# Nanobody variants against an Archangiaceae fibronectin type III domain protein

The starting nanobody sat against the strands and a neighbouring loop of its target, a fibronectin type III domain protein from Archangiaceae. All structures and binding outcomes here were computed, not measured.

Target sequence: MDNLGPTVAITSPANGSSVFLSTAIQATAADNNAVTQVVFYDGATVIGTDTSAPYSLNWSTLFVSKGQHTLTARATDSAGNVTTSAPVVVTVH

Starting nanobody: QVQLQESGGGSVQAGGSLKLSCAASGRTDNIFYMGWFRQAPGQDREFVATIAYLGGTDYADSVKGRFTISRDNAKNTGYLQMNSLKPEDTAVYYCAALRYDDYDTFNFDIYWGQGTQVTVSS

Computed backbone of the complex, before any changes:
Amino acid sequence: MDNLGPTVAITSPANGSSVFLSTAIQATAADNNAVTQVVFYDGATVIGTDTSAPYSLNWSTLFVSKGQHTLTARATDSAGNVTTSAPVVVTVH
Amino acid sequence: QVQLQESGGGSVQAGGSLKLSCAASGRTDNIFYMGWFRQAPGQDREFVATIAYLGGTDYADSVKGRFTISRDNAKNTGYLQMNSLKPEDTAVYYCAALRYDDYDTFNFDIYWGQGTQVTVSS
């Protein structure tokens, strides 16, 4: 009925964790108006998109610099509302 | 199946420039990352630079401000412009590519080129 945007959160990896080689980035997203996609970001860089639950990406850390990376997920619902998750900061080893 | 062919390596004096190219052939749809890695004798292969399909870039600290990665998606070709070269940049440079499955971002394959030598003399 109203303009509520989706909820979205990265559930894995944990904030503050170390990651190595490849890691699954997992998110939950929910809305009154069906969630149509989740886009995963490393900083400003799109690193993948998933259009159906469960929302996940197998992220290869081979192709990123070592050190800290800030991950977010951005959910879009069928009404076009967009929400960005809280950041998850990981250290790439 | 993706095949990668590097070119543009060679010898230069310190302070010089080189531009590396990496042409991808075969199954080139869904190449999401193109990247460059390097290996000096007696060292592990190290990350140099990467570019995502939509243009996001990342660099090793040792090359920031000197190297620029780019890609031409229509030609399935990546490039590494290397400026202000130092003897420490001497290495075999490898192109790499990551290709996602057509329908599933959980599955990917990584492909490597054969390498091209870069030698920087003082």
């Amino acid at each position: 009925m109203d303009n509520l945007g989706p909820t979205v959160a990265i559930t894995s990896p944990a904030n503050g964790s170390s990651v190595f080689l490849s890691t699954a980035i997992q998110a939950t997203a929910a809305d009154n108006n069906a969630v149509t996609q989740v886009v995963f970001y490393d900083g400003a860089t799109v690193i993948g998109t998933d259009t159906s639950a469960p929302y996940s990406l197998n992220w290869s850390t081979l192709f990123v610099s070592k050190g800290q990376h800030t991950l977010t997920a951005r959910a879009t619902d069928s009404a076009g509302n967009v929400t960005t998750s809280a950041p998850v900061v990981v250290t790439v080893h | 199946q993706v095949q990668l062919q590097e070119s543009g390596g060679g010898s230069v004096q310190a302070g010089g420039s080189l531009k590396l190219s990496c042409a991808a052939s075969g199954r080139t749809d869904n190449i999401f990352y193109m990247g460059w890695f390097r290996q000096a004798p007696g060292q592990d292969r190290e990350f140099v630079a990467t570019i995502a399909y939509l243009g996001g870039t990342d660099y090793a600290d040792s090359v920031k401000g000197r190297f620029t990665i780019s890609r031409d998606n229509a030609k399935n070709t990546g490039y590494l412009q290397m400026n202000s070269l130092k003897p420490e940049d001497t290495a075999v440079y490898y192109c790499a590519a990551l290709r996602y499955d057509d329908y599933d971002t959980f599955n990917f394959d990584i492909y490597w080129g054969q390498g091209t030598q870069v030698t920087v003399s003082s």

Numbering runs sequentially along each chain, without an antibody scheme. The target loop from Leu62 to Ser65 rested on nanobody framework residues Phe37, Phe47 and Trp112, with target Phe63 surrounded by side chains from all three CDRs. CDR3 also covered target Ser22 and the strand around Asn58, while CDR1 and CDR2 reached target Ile47 and Val46. Each variant was made from, and compared with, the best design so far, called the reference.

## 1. p.Phe106Met

The CDR3 mutation p.Phe106Met was predicted to improve binding and became the reference. Phenylalanine had rested on target Leu57 and Asn58. Methionine kept these, reached target Ala24 and Ser56, and hydrogen-bonded through its backbone to Asn58. Nanobody Tyr100 also gained a bond to the Asn58 backbone. The flexible side chain may have let CDR3 settle closer against the strand.

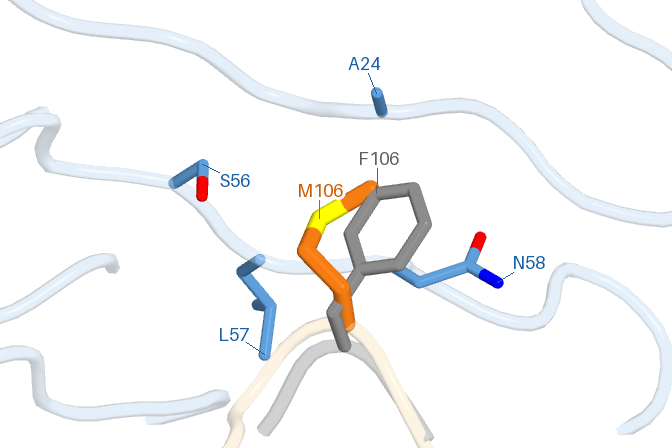
The p.Phe106Met site with target Ala24, Ser56, Leu57 and Asn58, showing the old side chain in gray, the new in orange and target residues in blue. Here and below, any dashes link polar atoms that lie close in one sampled model; only those that persist from model to model count as bonds in the text.

## 2. p.Gly56Asn

In CDR2, p.Gly56Asn ranked lower and was dropped. Asparagine packed against target Thr45, which glycine had only grazed. That added contact does not explain the decline, though the loop may have needed glycine's backbone freedom.

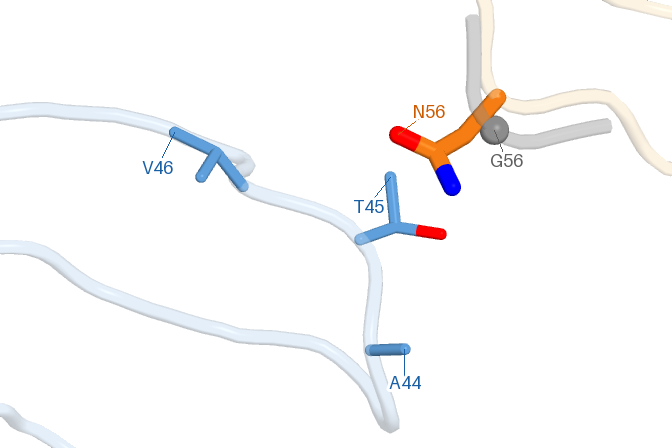
The p.Gly56Asn site beside target Ala44, Thr45 and Val46.

## 3. p.Tyr100Ser and p.Thr105Leu

Together, p.Tyr100Ser and p.Thr105Leu were predicted to be severely damaging and were discarded. No reliable binding arrangement emerged. In the reference, both CDR3 residues had lain against target Leu57 and bonded to the Asn58 backbone, and Thr105 had also bonded to the target Ser56 backbone. Either mutation could have disturbed this grip.

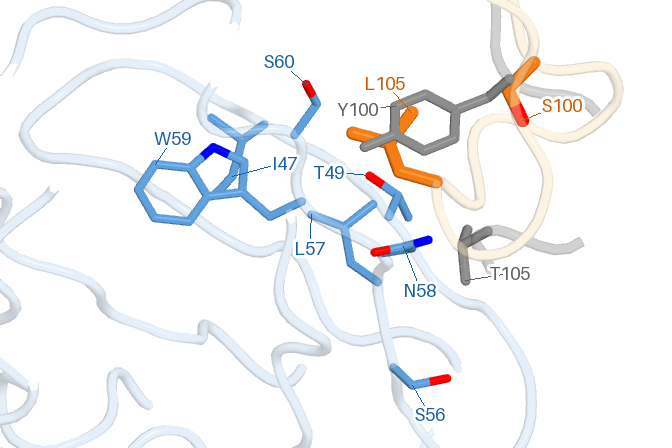
The p.Tyr100Ser and p.Thr105Leu mutations overlaid on the reference pose, near target Ser56, Leu57 and Asn58.

## 4. p.Phe108Tyr

The CDR3 mutation p.Phe108Tyr was predicted to be harmless but no better, so the reference stayed. Tyrosine still covered target Asn58 and Ser60, although packing against Ser22 disappeared. This polar surface apparently accepted either ring.

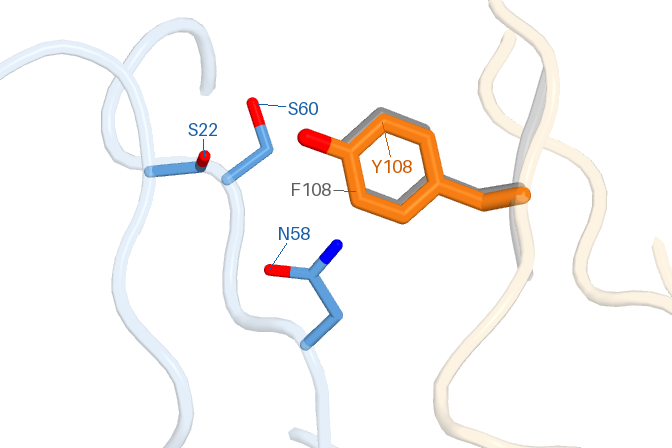
The p.Phe108Tyr site with target Ser22, Asn58 and Ser60.

## 5. p.Thr105His and p.Phe108Tyr

Combining p.Thr105His with p.Phe108Tyr left the ranking about level, and neither was kept. Histidine retained the backbone pairing with target Asn58 and the Leu57 contact, but exchanged the Ser56 bond for packing against target Gly48. Tyr108 hydrogen-bonded to target Ser22, while nanobody Tyr100 lost contact with Leu57. Gains and losses may have cancelled.

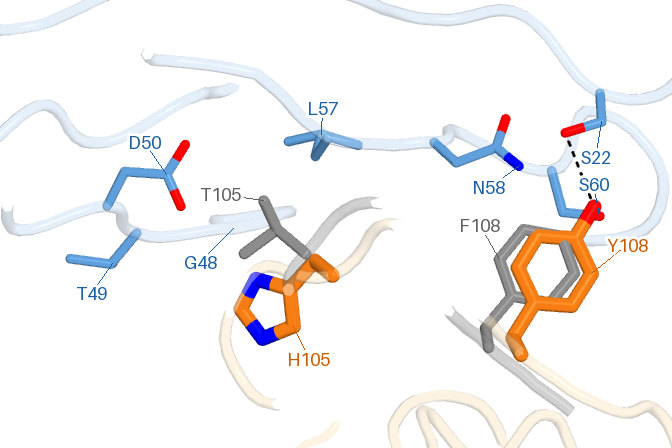
The p.Thr105His and p.Phe108Tyr sites with target Ser22, Gly48, Leu57, Asn58 and Ser60.

## 6. p.Phe108Gly

Predicted binding diminished with p.Phe108Gly, which was set aside. Without the ring, this position had no lasting contact with target Ser22, Asn58 or Ser60. Nanobody Tyr100 and Thr105 also came away from target Leu57, and Thr105 lost its Ser56 bond, although nanobody Asn107 gained one to Asn58. The ring probably helped steady CDR3.

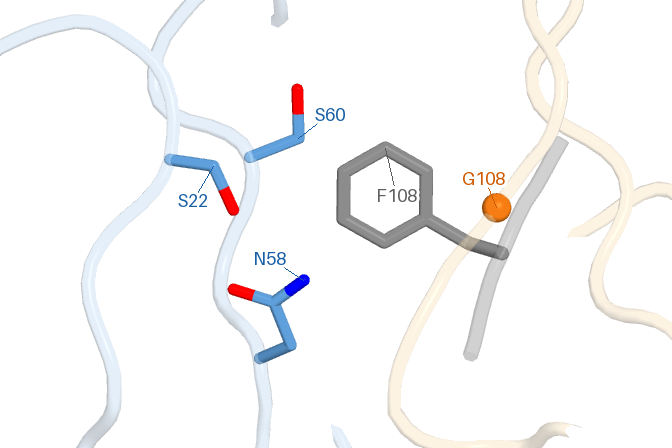
The p.Phe108Gly site facing target Ser22, Asn58 and Ser60.

## 7. p.Tyr33Glu and p.Phe108Val

The variant carrying p.Tyr33Glu and p.Phe108Val ranked far lower and was abandoned. Its placement on the target was uncertain. In CDR1, Tyr33 had hydrogen-bonded to target Trp59 and packed against Phe63, a greasy setting likely to disfavor glutamate. Valine also removed the ring at 108, so the blame could not be divided.

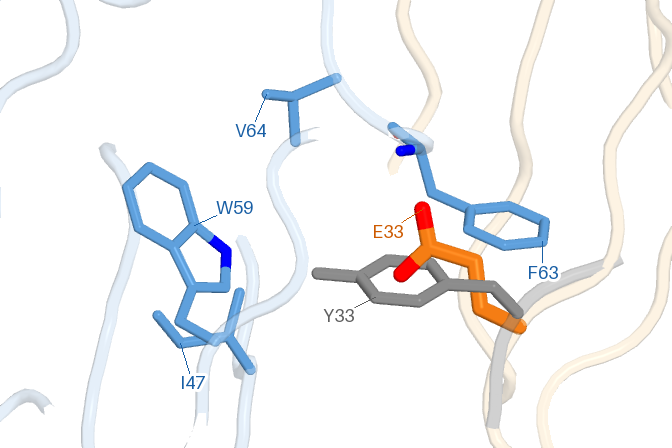
The p.Tyr33Glu mutation overlaid on the reference pose, near target Ile47, Trp59 and Phe63.

## 8. p.Gly56Met and p.Leu98Ile

Pairing p.Gly56Met with p.Leu98Ile was predicted to impair binding severely, and the reference stood. The variant could not be placed with confidence. Leu98 in CDR3 had touched target Phe63, and isoleucine's branch near the backbone may have fitted poorly there. Methionine might equally have strained CDR2 near target Thr45.

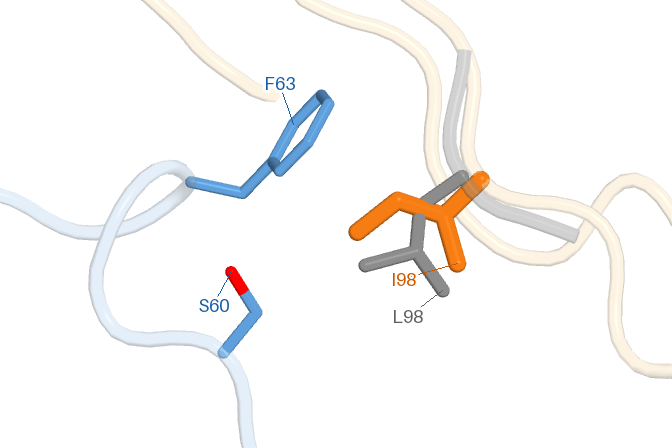
The p.Leu98Ile mutation overlaid on the reference pose, beside target Ser60 and Phe63.

## 9. p.Tyr33Val and p.Asp58Glu

The mutations p.Tyr33Val and p.Asp58Glu were jointly predicted to be very harmful and were not retained. No dependable pose was found. Valine lacks the ring and hydroxyl with which Tyr33 had met target Phe63 and Trp59. Nanobody Asp58 in CDR2 had bonded to both the backbone and side chain of target Ser65, a geometry that the longer glutamate might overshoot.

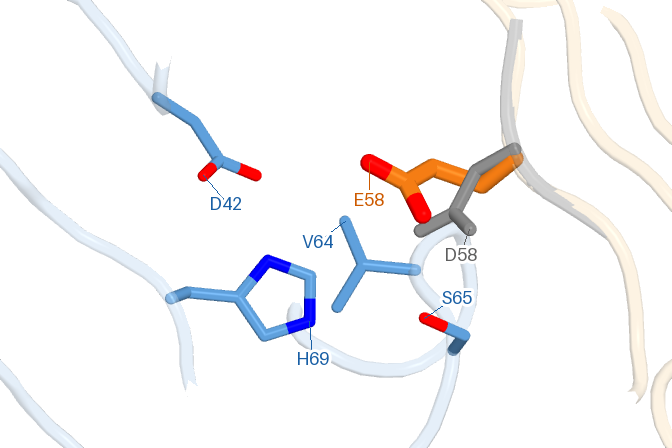
The p.Asp58Glu mutation overlaid on the reference pose, near target Asp42, Val64 and Ser65.

## 10. p.Phe108Pro

With p.Phe108Pro the design ranked lower, leaving the reference in place. Proline touched target Asn58 but neither Ser22 nor Ser60, and nanobody Ile110 lost target Leu62. Like glycine, it seemed unable to replace an aromatic ring's broad coverage.

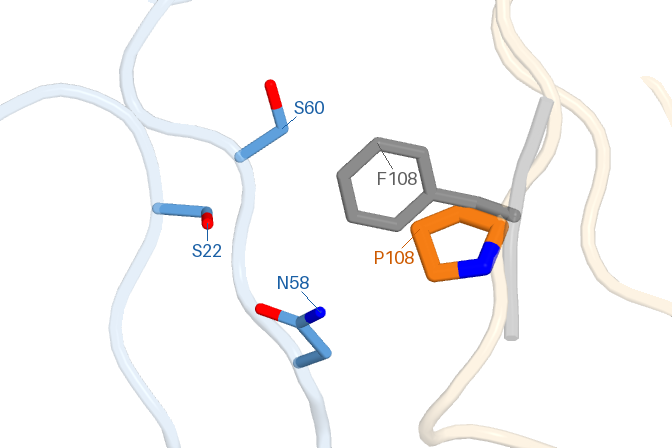
The p.Phe108Pro site with target Ser22, Asn58 and Ser60.

## 11. p.Asp58His

On its own, p.Asp58His was predicted to be highly damaging and was rejected. Histidine still touched target Val64 but lost the hydrogen bonds to Ser65, and nanobody Phe47 lost contact with both residues. Aspartate's bonds apparently mattered more than any repulsion from nearby target Asp42.

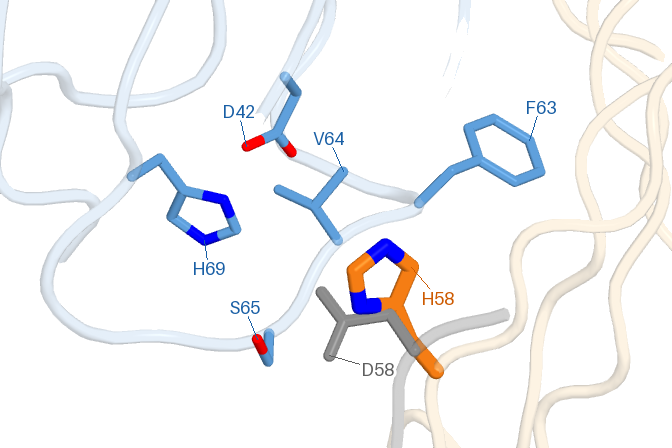
The p.Asp58His site among target Asp42, Val64, Ser65 and His69.

## 12. p.Ala97Val and p.Thr105Leu

The CDR3 pair p.Ala97Val and p.Thr105Leu was predicted to boost binding and became the reference. Valine, like alanine, only brushed target Phe63. Leucine gave up the bond to target Ser56, kept the Leu57 contact and Asn58 backbone pairing, and added packing against target Asp50. This variant could not apportion the credit, but its tolerance of leucine pointed to p.Tyr100Ser as the likelier problem in variant 3.

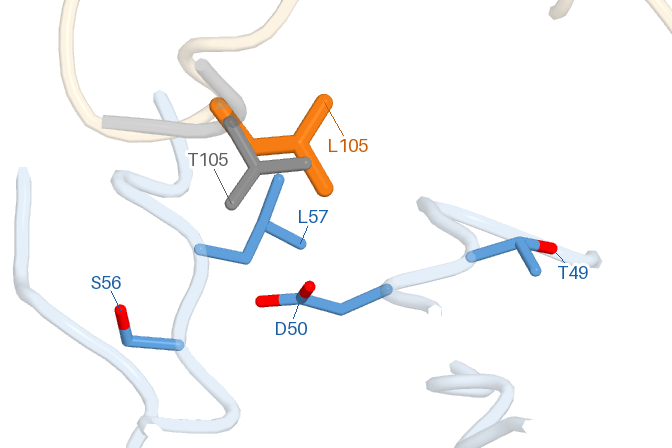
The p.Thr105Leu site with target Thr49, Asp50, Ser56 and Leu57.

## 13. p.Phe32Asn

In CDR1, p.Phe32Asn was predicted to be advantageous and was carried forward. Phenylalanine had leaned on target Ile47, whereas asparagine hydrogen-bonded to its backbone. Nanobody Tyr33 gained packing against target Trp59, and Met106 regained target Ala24. A small amide seemed to suit this exposed backbone better than a bulky ring.

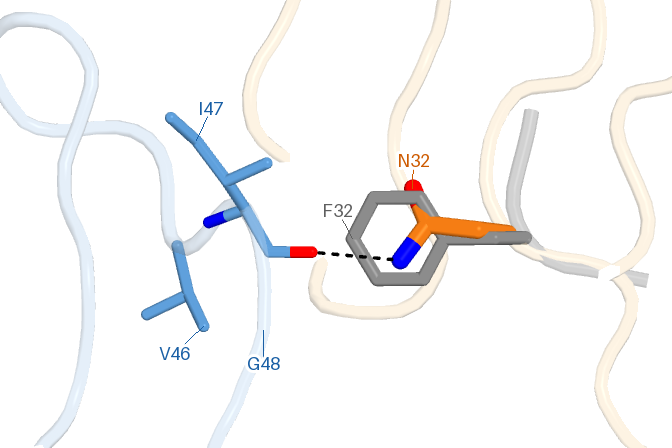
The p.Phe32Asn site beside target Val46, Ile47 and Gly48.

## 14. p.Val97Ala

The reversion p.Val97Ala ranked lower, so valine stayed. Neither residue did more than graze target Phe63. However, nanobody Asn32 lost its bond to target Ile47 and Tyr33 lost its hold on target Trp59, although Tyr100 gained packing against target Asn58. Valine probably helped indirectly, by supporting CDR1.

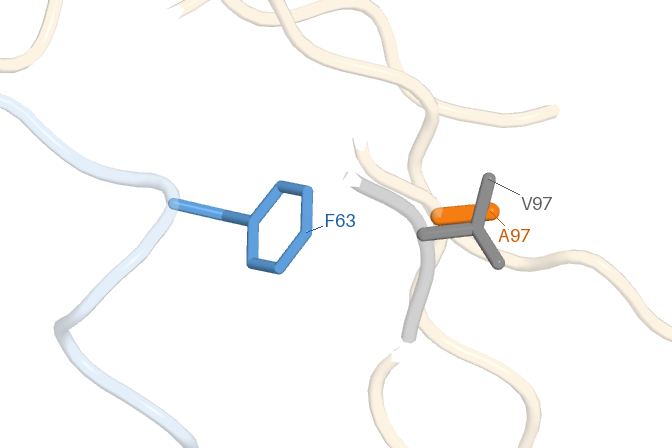
The p.Val97Ala site near target Phe63.

## 15. p.Tyr59Thr and p.Tyr100Lys

Introducing p.Tyr59Thr with p.Tyr100Lys was predicted to diminish binding sharply, and both were dropped. Position 59 in CDR2 remained at the fringe of target Ser65. Lysine bonded to the target Ile47 backbone in place of tyrosine's contacts with target Leu57 and Asn58, and nanobody Tyr33 lost target Trp59. Losing Tyr100 was the likelier cause, though it was not tested alone.

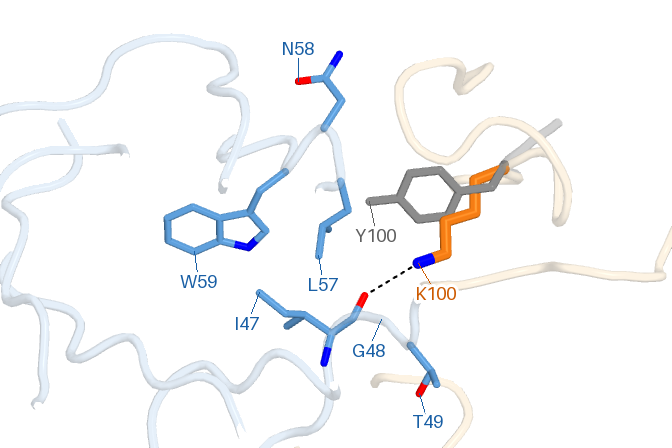
The p.Tyr100Lys site with target Ile47, Leu57, Asn58 and Trp59.

## 16. p.Ala52Gln and p.Leu98Trp

The combination of p.Ala52Gln and p.Leu98Trp ranked much lower and was not adopted. The nanobody shifted, and neither new residue held a stable target contact. Previously, Ala52 in CDR2 had skimmed target Thr45 and Val46, and Leu98 had met target Phe63. Nanobody Tyr100, Met106 and Phe108 lost packing against target Leu57, Asn58 and Ser22, respectively. Either larger side chain may have crowded the interface.

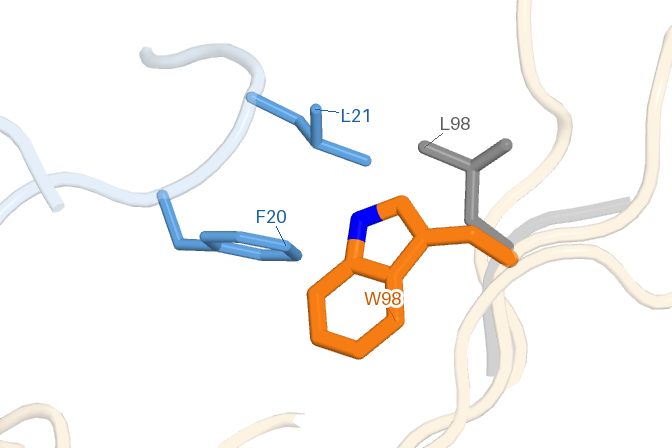
The p.Leu98Trp site near target Phe20 and Leu21, with the reference nanobody overlaid on the variant's pose.

## The final design

Variant 13 was the best overall, carrying p.Phe32Asn, p.Ala97Val, p.Thr105Leu and p.Phe106Met. It ranked far higher than the start, with a confidently predicted interface.

Final nanobody: QVQLQESGGGSVQAGGSLKLSCAASGRTDNINYMGWFRQAPGQDREFVATIAYLGGTDYADSVKGRFTISRDNAKNTGYLQMNSLKPEDTAVYYCAVLRYDDYDLMNFDIYWGQGTQVTVSS

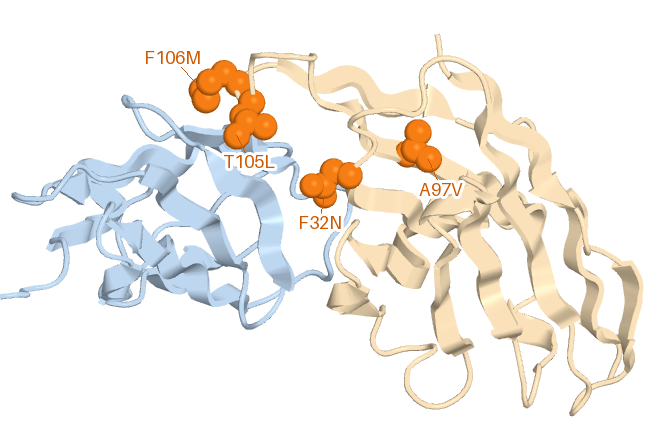
The final complex, with the target pale blue, the nanobody pale orange and side chains differing from the start as orange spheres.

## What the target wanted

The predictions favored a hydrophobic cradle for target Leu62 and Phe63, built from nanobody Tyr33, Phe37, Phe47, Thr50, Ala96, Leu98, Ile110 and Trp112. Along the target's Ser56–Ser60 strand, they favored Tyr100, a flexible methionine at 106, an aromatic ring at 108 and backbone pairing from 105, where threonine, histidine and leucine all fitted. They also favored well-placed hydrogen bonds from nanobody Asp58 to target Ser65, Asn32 to the target Ile47 backbone and Tyr33 to target Trp59, with Val97 as probable support.

The predictions argued against glycine or proline at nanobody position 108, histidine at 58 and asparagine at 56. Replacing Tyr33, Leu98 or Tyr100 also looked best avoided, although that evidence came only from paired mutations.